# Substitutions in an antibody Fv against antibiotic biosynthesis monooxygenase

The target was antibiotic biosynthesis monooxygenase from Candidatus Aeolococcus gillhamiae.

Target sequence: MAVAFLFEAEGADGSQYDEVMRGIGRAELDSDTPEGIISHIAGPTATGWRVVDVWESEEQAGRFYGSESFQKAASILPAMQQHSWQLHRLETYKAVRATGA

Starting Fv, numbered sequentially along each chain: VH: QVQLVESGPEMRKPGESLKISCKTSGYSFTDHMIAWVRQLPGKGLQWMGIIDPDDGYTRYHPSVQGHVTMSTDSSLTTAYLQWSSLKASDTGIYYCARVIHDNGFIYYFDSWGQGTLVTVSS VL: DIQLTQSPDSLAVSLGERATINCKSSQSLSNSFSGKYFLAWYQHKSGQPPKLLFFWASKRYSGVSDRFSGSGSGTDFTLTIDNLQAEDVALYYCQHIQFFKYNFGQGTKLEIK

This is the structural model for those sequences.
């Protein structure tokens, strides 16, 4: 069952996000993509930073988020709030890959 | 059987240096991080920092950042906590603990050393 | 940092009765969908190292007596000890554990009445 994860970190910014992505080998588009990830969306909020990940399964998400490489990379962030939910419907119409390019 | 054996009690004066140790056995030393936790007089347990023996990664609690240094020696399967200049306020008990990653988003401390009493007084 | 406040600071309970220790966090420790909470419980007996009791708030660590139970959600968590035994005299701590954040509550001292 596909699952979505929302992460929010108050006070975090894009440079911290970029450092996390470098720490897990994902500084470049499609580099070192975790097994089972479907979608990754990241951007600023009024007070911090937000990420939405969509996974094929909660098990695959758990293996990635619980990995030491992710945990160490993410340790530079402020405390995060997280939420997850089972997807009722997932549709992808067009694959767009953008990091300011 | 997993064991963490800490060095014995220490008595020092303010301004002196000290290095205490946490000798591990019963597991592969580089597979798990080591946490340091202190208990100051009249206080509860307070997290100080973690160190990964595999790659040297460290993270310190802000209250001790710059005051203590953590290190490891993988050939001796030993973690160290070190002060270059002790303060009287450093008096307390210092524990090391093995950090376990459980599947998911969580680390926890499953095995602990007995604690090292550090007394700093004139 | 997330603050954890335990209550009471100390309690005395008769042998064979139930002890209840509360831990309240300054912000939610939940992933509300997964039912998993970023909270652990430890027992610290005099003259011994601390021992892990529960993680994920309610998941019993191996070897911990079934007289102990952990429960709660969101910001409010409880450690319960049924049929209290003399060996249960200790300090008890809750701990927030997420992304290399490891803050402890102030501790609760449990004694036999």
């Amino acid at each position: 069952m596909a699952v979505a994860f929302l992460f929010e970190a108050e006070g975090a910014d894009g440079s911290q996000y970029d450092e996390v992505m470098r720490g897990i080998g994902r500084a470049e588009l499609d580099s070192d993509t975790p097994e089972g990830i479907i979608s990754h969306i990241a951007g600023p909020t009024a007070t911090g930073w937000r990420v939405v990940d969509v996974w094929e399964s909660e098990e695959q998400a758990g293996r990635f988020y619980g990995s030491e490489s992710f945990q160490k990379a993410a340790s530079i962030l402020p405390a995060m709030q997280q939420h997850s939910w089972q997807l009722h419907r997932l549709e992808t119409y067009k694959a767009v890959r953008a990091t300011g390019a | 059987q997993v064991q963490l054996v800490e060095s014995g009690p220490e008595m020092r004066k303010p301004g002196e240096s000290l290095k205490i140790s946490c000798k591990t056995s019963g597991y592969s030393f580089t597979d798990h991080m080591i946490a340091w936790v202190r208990q100051l007089p009249g206080k509860g347990l307070q997290w100080m920092g973690i160190i990964d023996p595999d790659d040297g990664y460290t993270r310190y609690h802000p209250s001790v950042q710059g005051h203590v240094t953590m290190s490891t020696d993988s050939s001796l399967t030993t973690a160290y906590l070190q002060w270059s200049s002790l303060k009287a306020s450093d008096t307390g008990i210092y524990y090391c603990a093995r950090v376990i990653h459980d599947n998911g988003f969580i680390y926890y401390f499953d095995s602990w050393g007995q604690g090292t009493l550090v007394t700093v007084s004139s | 940092d997330i603050q954890l406040t335990q209550s009471p600071d100390s309690l005395a309970v008769s042998l064979g009765e139930r002890a209840t220790i509360n831990c309240k966090s300054s912000q939610s420790l939940s992933n509300s969908f997964s039912g998993k909470y970023f909270l652990a419980w430890y027992q610290h007996k005099s003259g011994q190292p601390p021992k892990l009791l529960f993680f994920w708030a309610s998941k019993r660590y191996s070897g911990v007596s079934d007289r102990f139970s952990g429960s709660g959600s969101g910001t409010d968590f409880t450690l319960t000890i049924d049929n209290l035994q003399a060996e249960d005299v200790a300090l008890y701590y809750c701990q927030h554990i997420q992304f290399f954040k490891y803050n402890f509550g102030q501790g609760t001292k449990l004694e036999i009445k």

All structures and binding outcomes were computational predictions, and none was measured.

## Variant 1

VH F105Y left the binder's predicted grip on the target about the same. Phe105, in CDR-H3, lay against target Phe5 and Tyr65. Tyrosine kept Tyr65 and exchanged Phe5 for Gly62, while packing was lost elsewhere at target Lys72 and Ser84. The starting design remained the incumbent, the best so far.

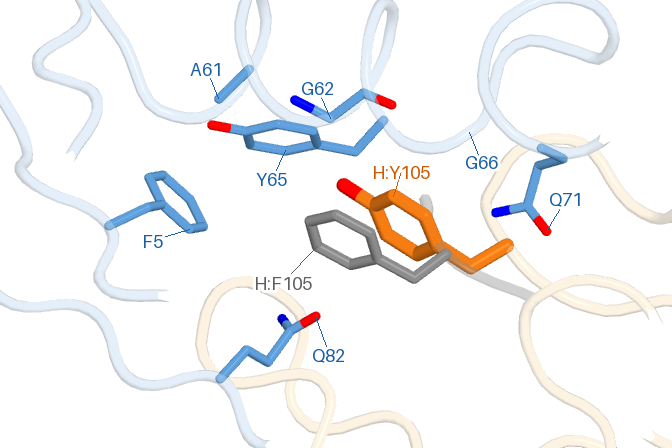
VH F105Y near target Phe5, Gly62 and Tyr65, with the old side chain gray, the new one orange and target residues blue. The close-ups each come from a single predicted structure, whose polar contacts are dashed; the text goes by what most predictions agree on, which may be fewer bonds.

## Variant 2

For this binder, VL S28D was computed to be roughly neutral. Serine and aspartate alike only grazed target Gln81 from CDR-L1, so the added charge probably had little to act on. It was not kept.

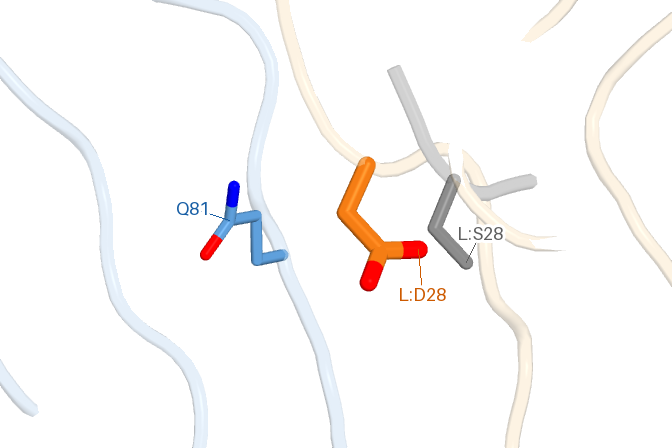
VL S28D beside target Gln81.

## Variant 3

Introducing VH D52Y sharply lowered predicted affinity. Asp52, in CDR-H2, had formed a salt bridge with target Lys72, despite the like charge of target Glu68 nearby. The rejected variant could not be placed reliably; lost charge and added bulk were both plausible causes.

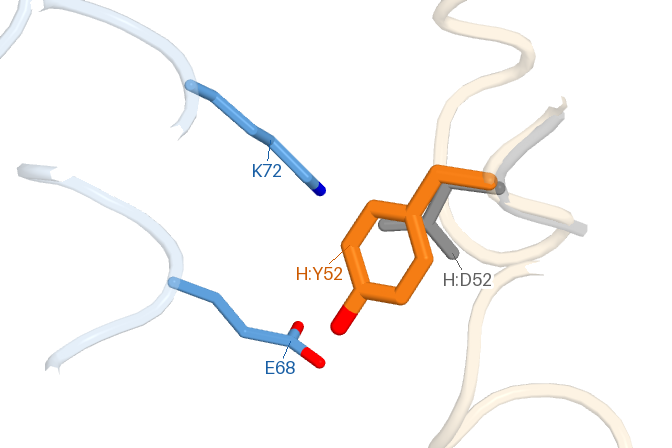
VH D52Y overlaid on the incumbent's pose, with target Glu68 and Lys72.

## Variant 4

Modelled affinity following VL K101S turned out lower. Lys101, in CDR-L3, had hydrogen-bonded to the backbone of target Leu77. Serine was probably too short to reach it, though the variant's position was uncertain. Lysine stayed.

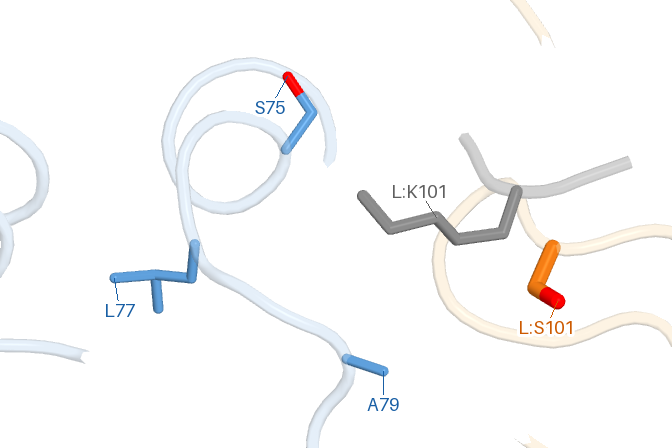
VL K101S with target Ser75, Leu77 and Ala79.

## Variant 5

When VH R59Q entered the incumbent, predicted binding was essentially unchanged. Arg59, in CDR-H2, had rested against target Ser75 and bonded to its backbone. Glutamine merely brushed that residue, suggesting the bond was dispensable. The incumbent stood.

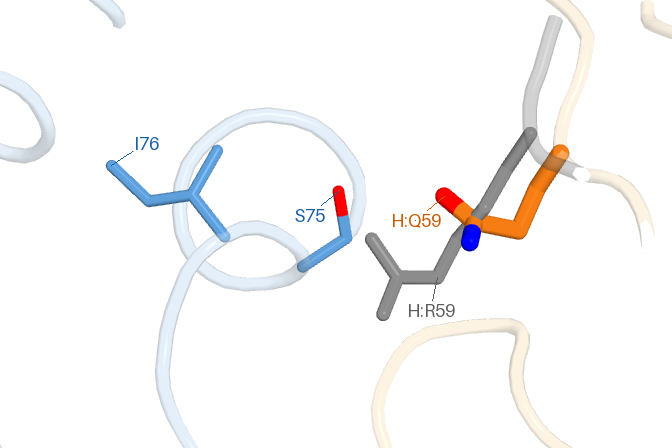
VH R59Q with target Ser75 and Ile76.

## Variant 6

With VL N31Y applied, predicted binding went up. Asn31, in CDR-L1, had hydrogen-bonded to target Ser84. Tyrosine instead met target Phe5, bonded to the backbone of target Gly62, and used its own backbone to bond to target Gln82. Its long ring and hydroxyl apparently bridged strand and helix.

VL Ser32 and Ser34 also gained hydrogen bonds to target Glu58, and VL Gln27 to the backbone of target Met80, although VH Phe105 lost target Tyr65. This variant became the incumbent.

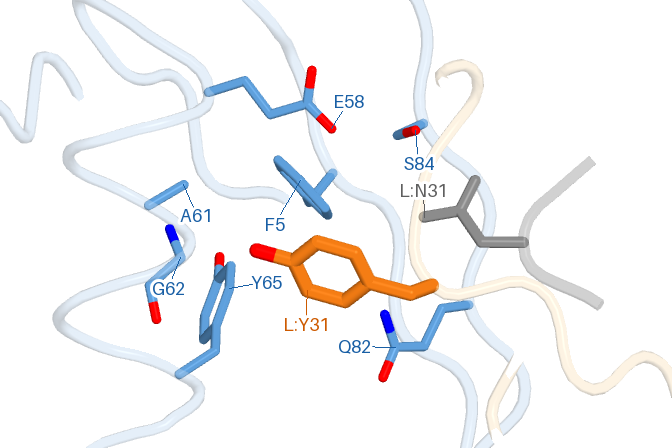
VL N31Y among target Phe5, Glu58, Gly62, Gln82 and Ser84.

## Variant 7

VH Y107P rendered the modelled binder about as sticky as before. Tyr107, in CDR-H3, had leaned on target Gln71, which proline scarcely reached. VH Phe105 lost target Gly62, and VL Phe99 its backbone bond to target Gln71. The ring seemed nonessential, but proline was not adopted.

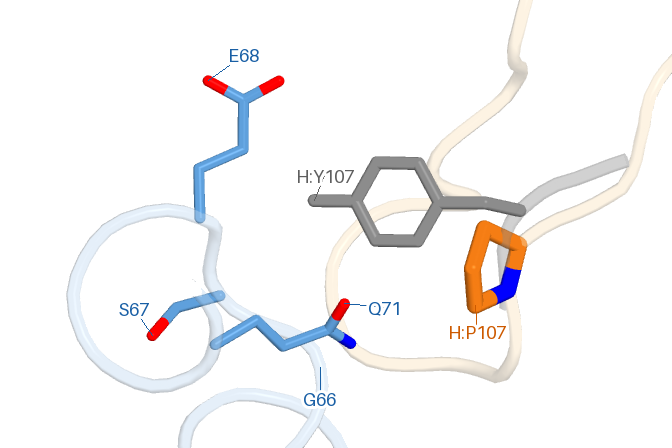
VH Y107P near target Gly66, Glu68 and Gln71.

## Variant 8

Together, VH F105Y, VH Y107F and VL F38Y were predicted to be about neutral. The VH rings kept their respective contacts with target Gly62 and Gln71. In CDR-L1, Tyr38 added a hydrogen bond to the existing packing against target Gln82, without evident net benefit. The set was not retained.

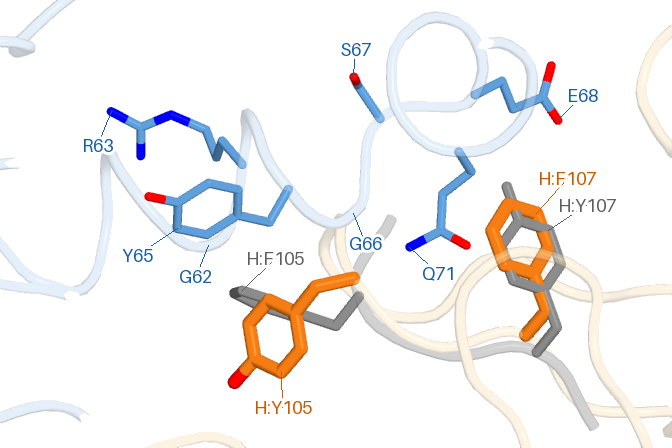
VH Y107F and F105Y with target Gly62, Tyr65 and Gln71.

## Variant 9

Introducing VH D55L greatly reduced computed affinity. Asp55, in CDR-H2, had also formed a salt bridge with target Lys72. No dependable pose emerged, but a hydrophobic leucine could not supply that charge pairing, which likely explained the drop. Aspartate stayed.

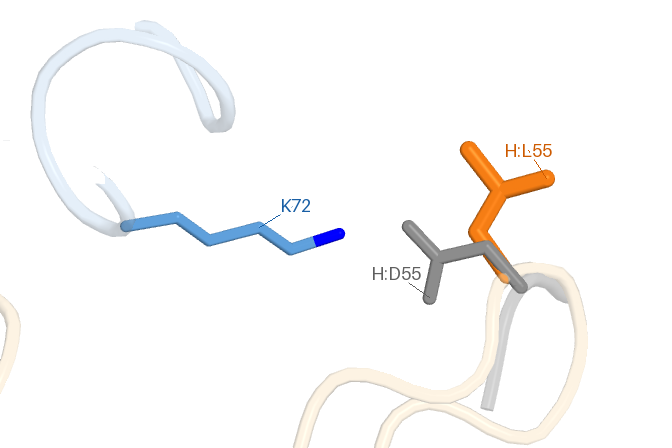
VH D55L overlaid on the incumbent's pose, with target Lys72.

## Variant 10

After VH Y57N, VL F100N and VL K101H, predicted affinity turned out far lower. VH Tyr57 had lain against target Lys72 and bonded to target Ser75. VL Phe100 had covered target Gln71, Lys72 and Ser75, while VL Lys101 bonded to the target backbone at Ser75 and Leu77. Shorter side chains may have uncovered this helix, but the pose was uncertain and no single substitution could be blamed. All were discarded.

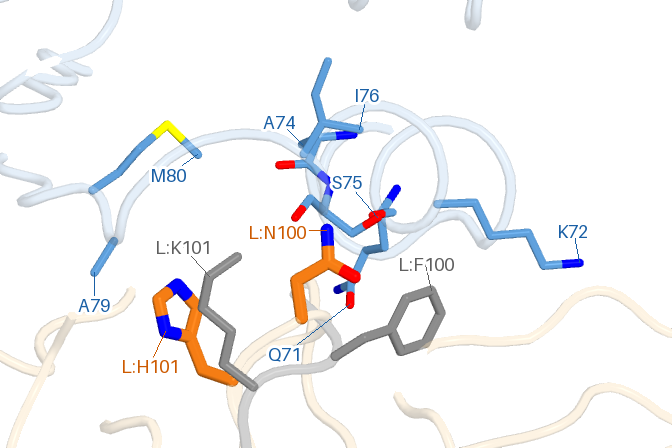
VL F100N and K101H overlaid on the incumbent's pose, with target Gln71, Lys72 and Ser75.

## Variant 11

When VH D55N, VL Q27E and VL F33E were introduced, modelled binding weakened severely. VH Asp55 had paired with target Lys72, VL Gln27 had engaged target Met80 and Gln81, and VL Phe33 had covered target strand residues Val3, Ser84, Trp85 and Gln86. Neutralizing the aspartate or swapping the ring for a carboxylate could each have been costly, but their effects were inseparable. The variant lacked a trustworthy pose and was dropped.

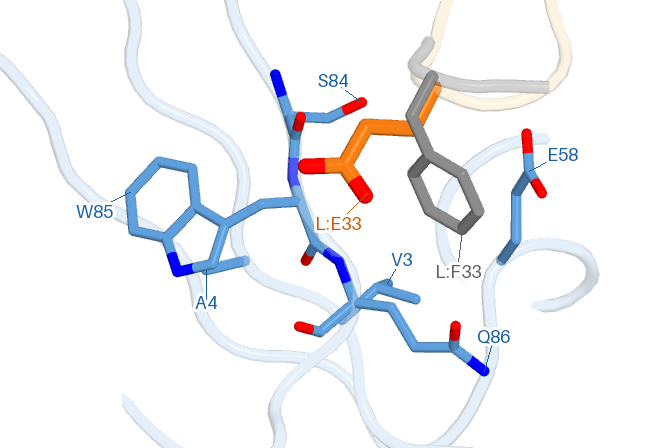
VL F33E overlaid on the incumbent's pose, with target Val3, Ser84, Trp85 and Gln86.

## Variant 12

With VH Y57F, VH F105Y and VL F38Y applied, computed binding rose. VH Phe57, in CDR-H2, stayed against target Lys72 but gave up the bond to target Ser75. VH Tyr105 kept target Gly62 and bonded through its backbone to target Gln71, while VL Tyr38 added a hydrogen bond to target Gln82. Elsewhere, VL Lys101 gained contact with target Pro78, and VL Phe99 lost its backbone bond to target Gln71.

Redistributing hydroxyls while preserving the rings may have improved the polar fit. Both new tyrosines had appeared in variant 8 without a gain, and Y57F was never tried alone, so credit went to the combination, which became the incumbent.

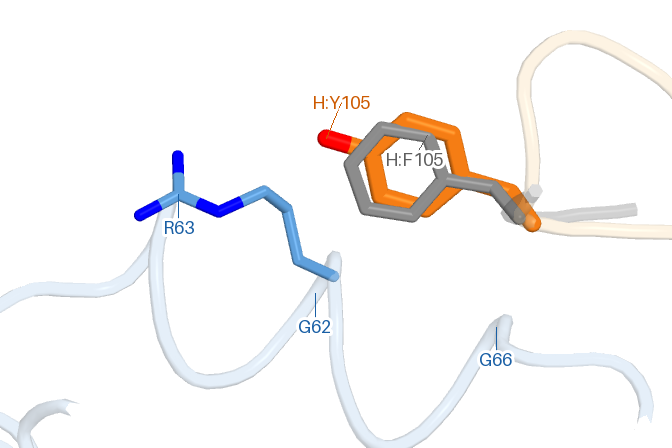
VH F105Y with target Gly62, Arg63 and Gly66.

## Variant 13

The reversion VL Y31N loosened the binder's predicted hold. Tyr31's backbone bond to target Gln82 gave way to a glancing contact. VL Ser32 lost its bond to target Glu58, and VL Phe33 gained target Phe5 but lost target Val3 and its backbone bond to target Ser84. Tyrosine appeared to position the surrounding loop, and it stayed.

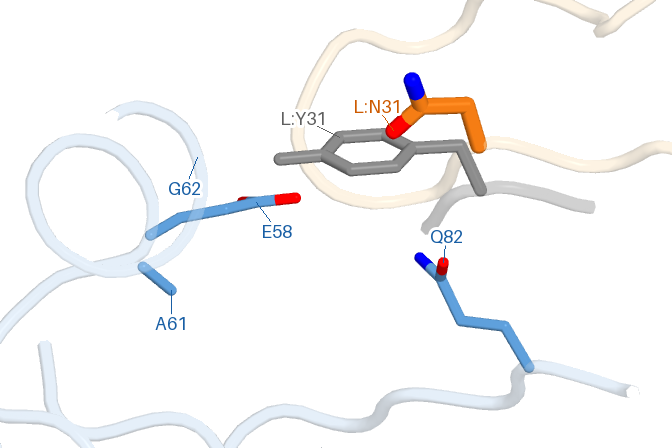
VL Y31N with target Glu58, Gly62 and Gln82.

## Variant 14

For this binder, VH D52R, VH Y105F and VL F99M were predicted to hinder binding greatly. Arginine put a positive charge where VH Asp52 had paired with target Lys72. VH Tyr105 had contacted target Gly62 and Gln71, and VL Phe99 had nestled against target Phe70, Gln71 and Met80. Repulsion was a reasonable suspect, but it was not isolated, and the new contacts could not be established. The incumbent stood.

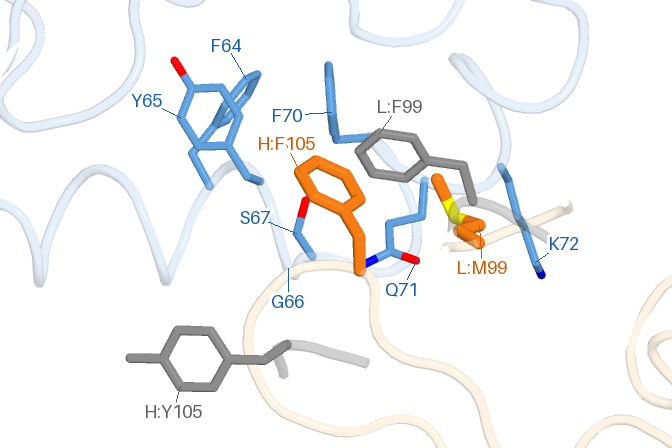
VH Y105F and VL F99M overlaid on the incumbent's pose, with target Tyr65, Phe70 and Gln71.

## Variant 15

Introducing VL F100L raised expected affinity. Leucine, in CDR-L3, kept the ring's contacts with target Gln71 and Lys72 but not Ser75. VL Gln98 gained packing against target Met80, while VL Lys101 lost target Ala79 and its bond to the backbone of target Ser75. A smaller hydrophobic side chain may have fitted the helix more easily, though the contacts did not clearly explain the gain. This variant became the incumbent.

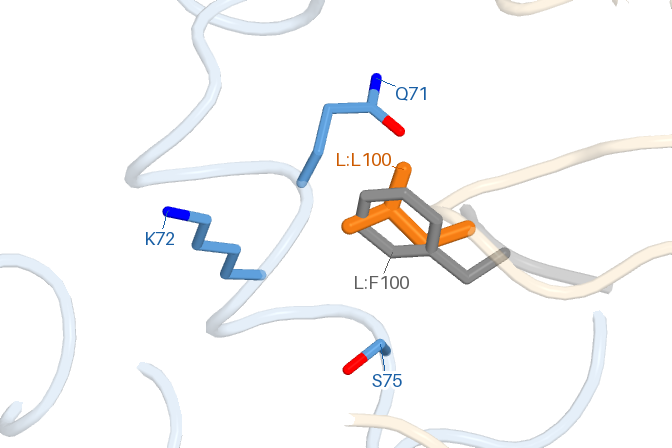
VL F100L with target Gln71, Lys72 and Ser75.

## Variant 16

Following VL K101S in this newer background, predicted affinity turned out far lower. The bond to the backbone of target Leu77 disappeared, and serine found no lasting partner. Packing was also lost between VH Met33 and target Lys72, VL Gln27 and target Gln81, and VL Gln98 and target Met80. Lysine, whose reach seemed to steady the wider interface, was retained.

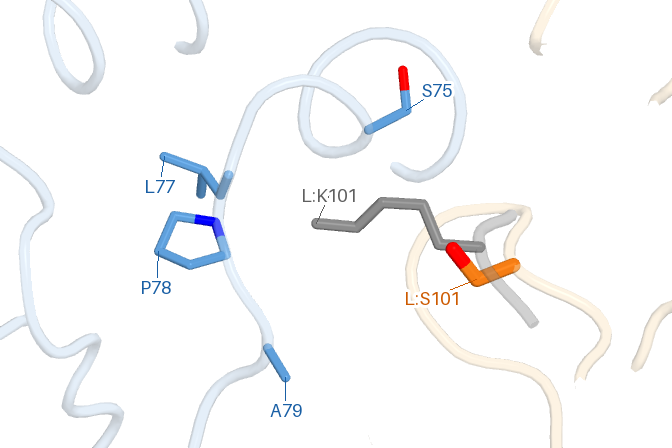
VL K101S with target Ser75, Leu77, Pro78 and Ala79.

## Variant 17

When VL S28N entered the incumbent, modelled binding hardly changed. Asparagine, like serine and aspartate, only skimmed target Gln81, consistent with a peripheral position. Serine stayed.

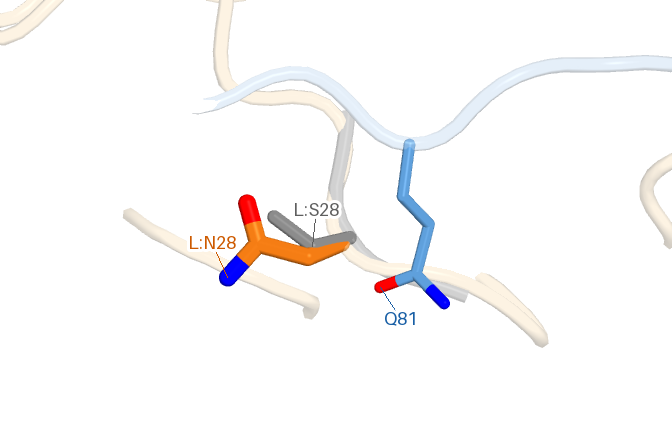
VL S28N beside target Gln81.

## What the predictions favored

Variant 15 was the overall best, carrying VH Y57F and F105Y with VL N31Y, F38Y and F100L. Its interface was modelled with confidence, and its predicted binding was far better than the starting design's.

Final Fv: VH: QVQLVESGPEMRKPGESLKISCKTSGYSFTDHMIAWVRQLPGKGLQWMGIIDPDDGFTRYHPSVQGHVTMSTDSSLTTAYLQWSSLKASDTGIYYCARVIHDNGYIYYFDSWGQGTLVTVSS VL: DIQLTQSPDSLAVSLGERATINCKSSQSLSYSFSGKYYLAWYQHKSGQPPKLLFFWASKRYSGVSDRFSGSGSGTDFTLTIDNLQAEDVALYYCQHIQFLKYNFGQGTKLEIK

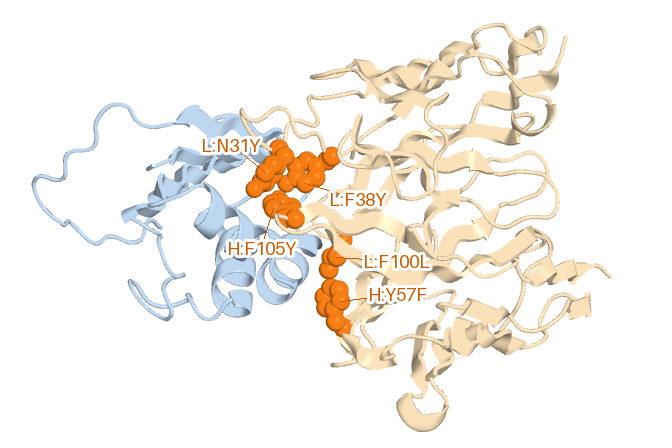
The whole final complex, with the target pale blue, the binder pale orange and side chains that differ from the start as orange spheres.

At target Lys72, the predictions favored negative charge from VH Asp52 and Asp55, with a ring alongside at VH 57. Along the same helix they favored hydrophobic packing from VL Phe99 and Leu100, with leucine preferred to phenylalanine at VL 100. The following target loop suited a long hydrogen-bond donor, VL Lys101, reaching the backbone of target Leu77.

Across the target's strands, they favored aromatic CDR-L1 residues: VL Tyr31 at target Phe5 and Gln82, and VL Phe33 over target Val3 and Ser84 to Gln86. Support for VL Phe33, VL Tyr38, VH Phe57 and VH Tyr105 came only from contacts and combined substitutions. VL 28, VH 59 and VH 107 tolerated the replacements tried.

The predictions argued against replacing either CDR-H2 aspartate with an uncharged or positive side chain, shortening VL Lys101 to serine, or trading interface rings for smaller polar residues, most clearly at VL 31.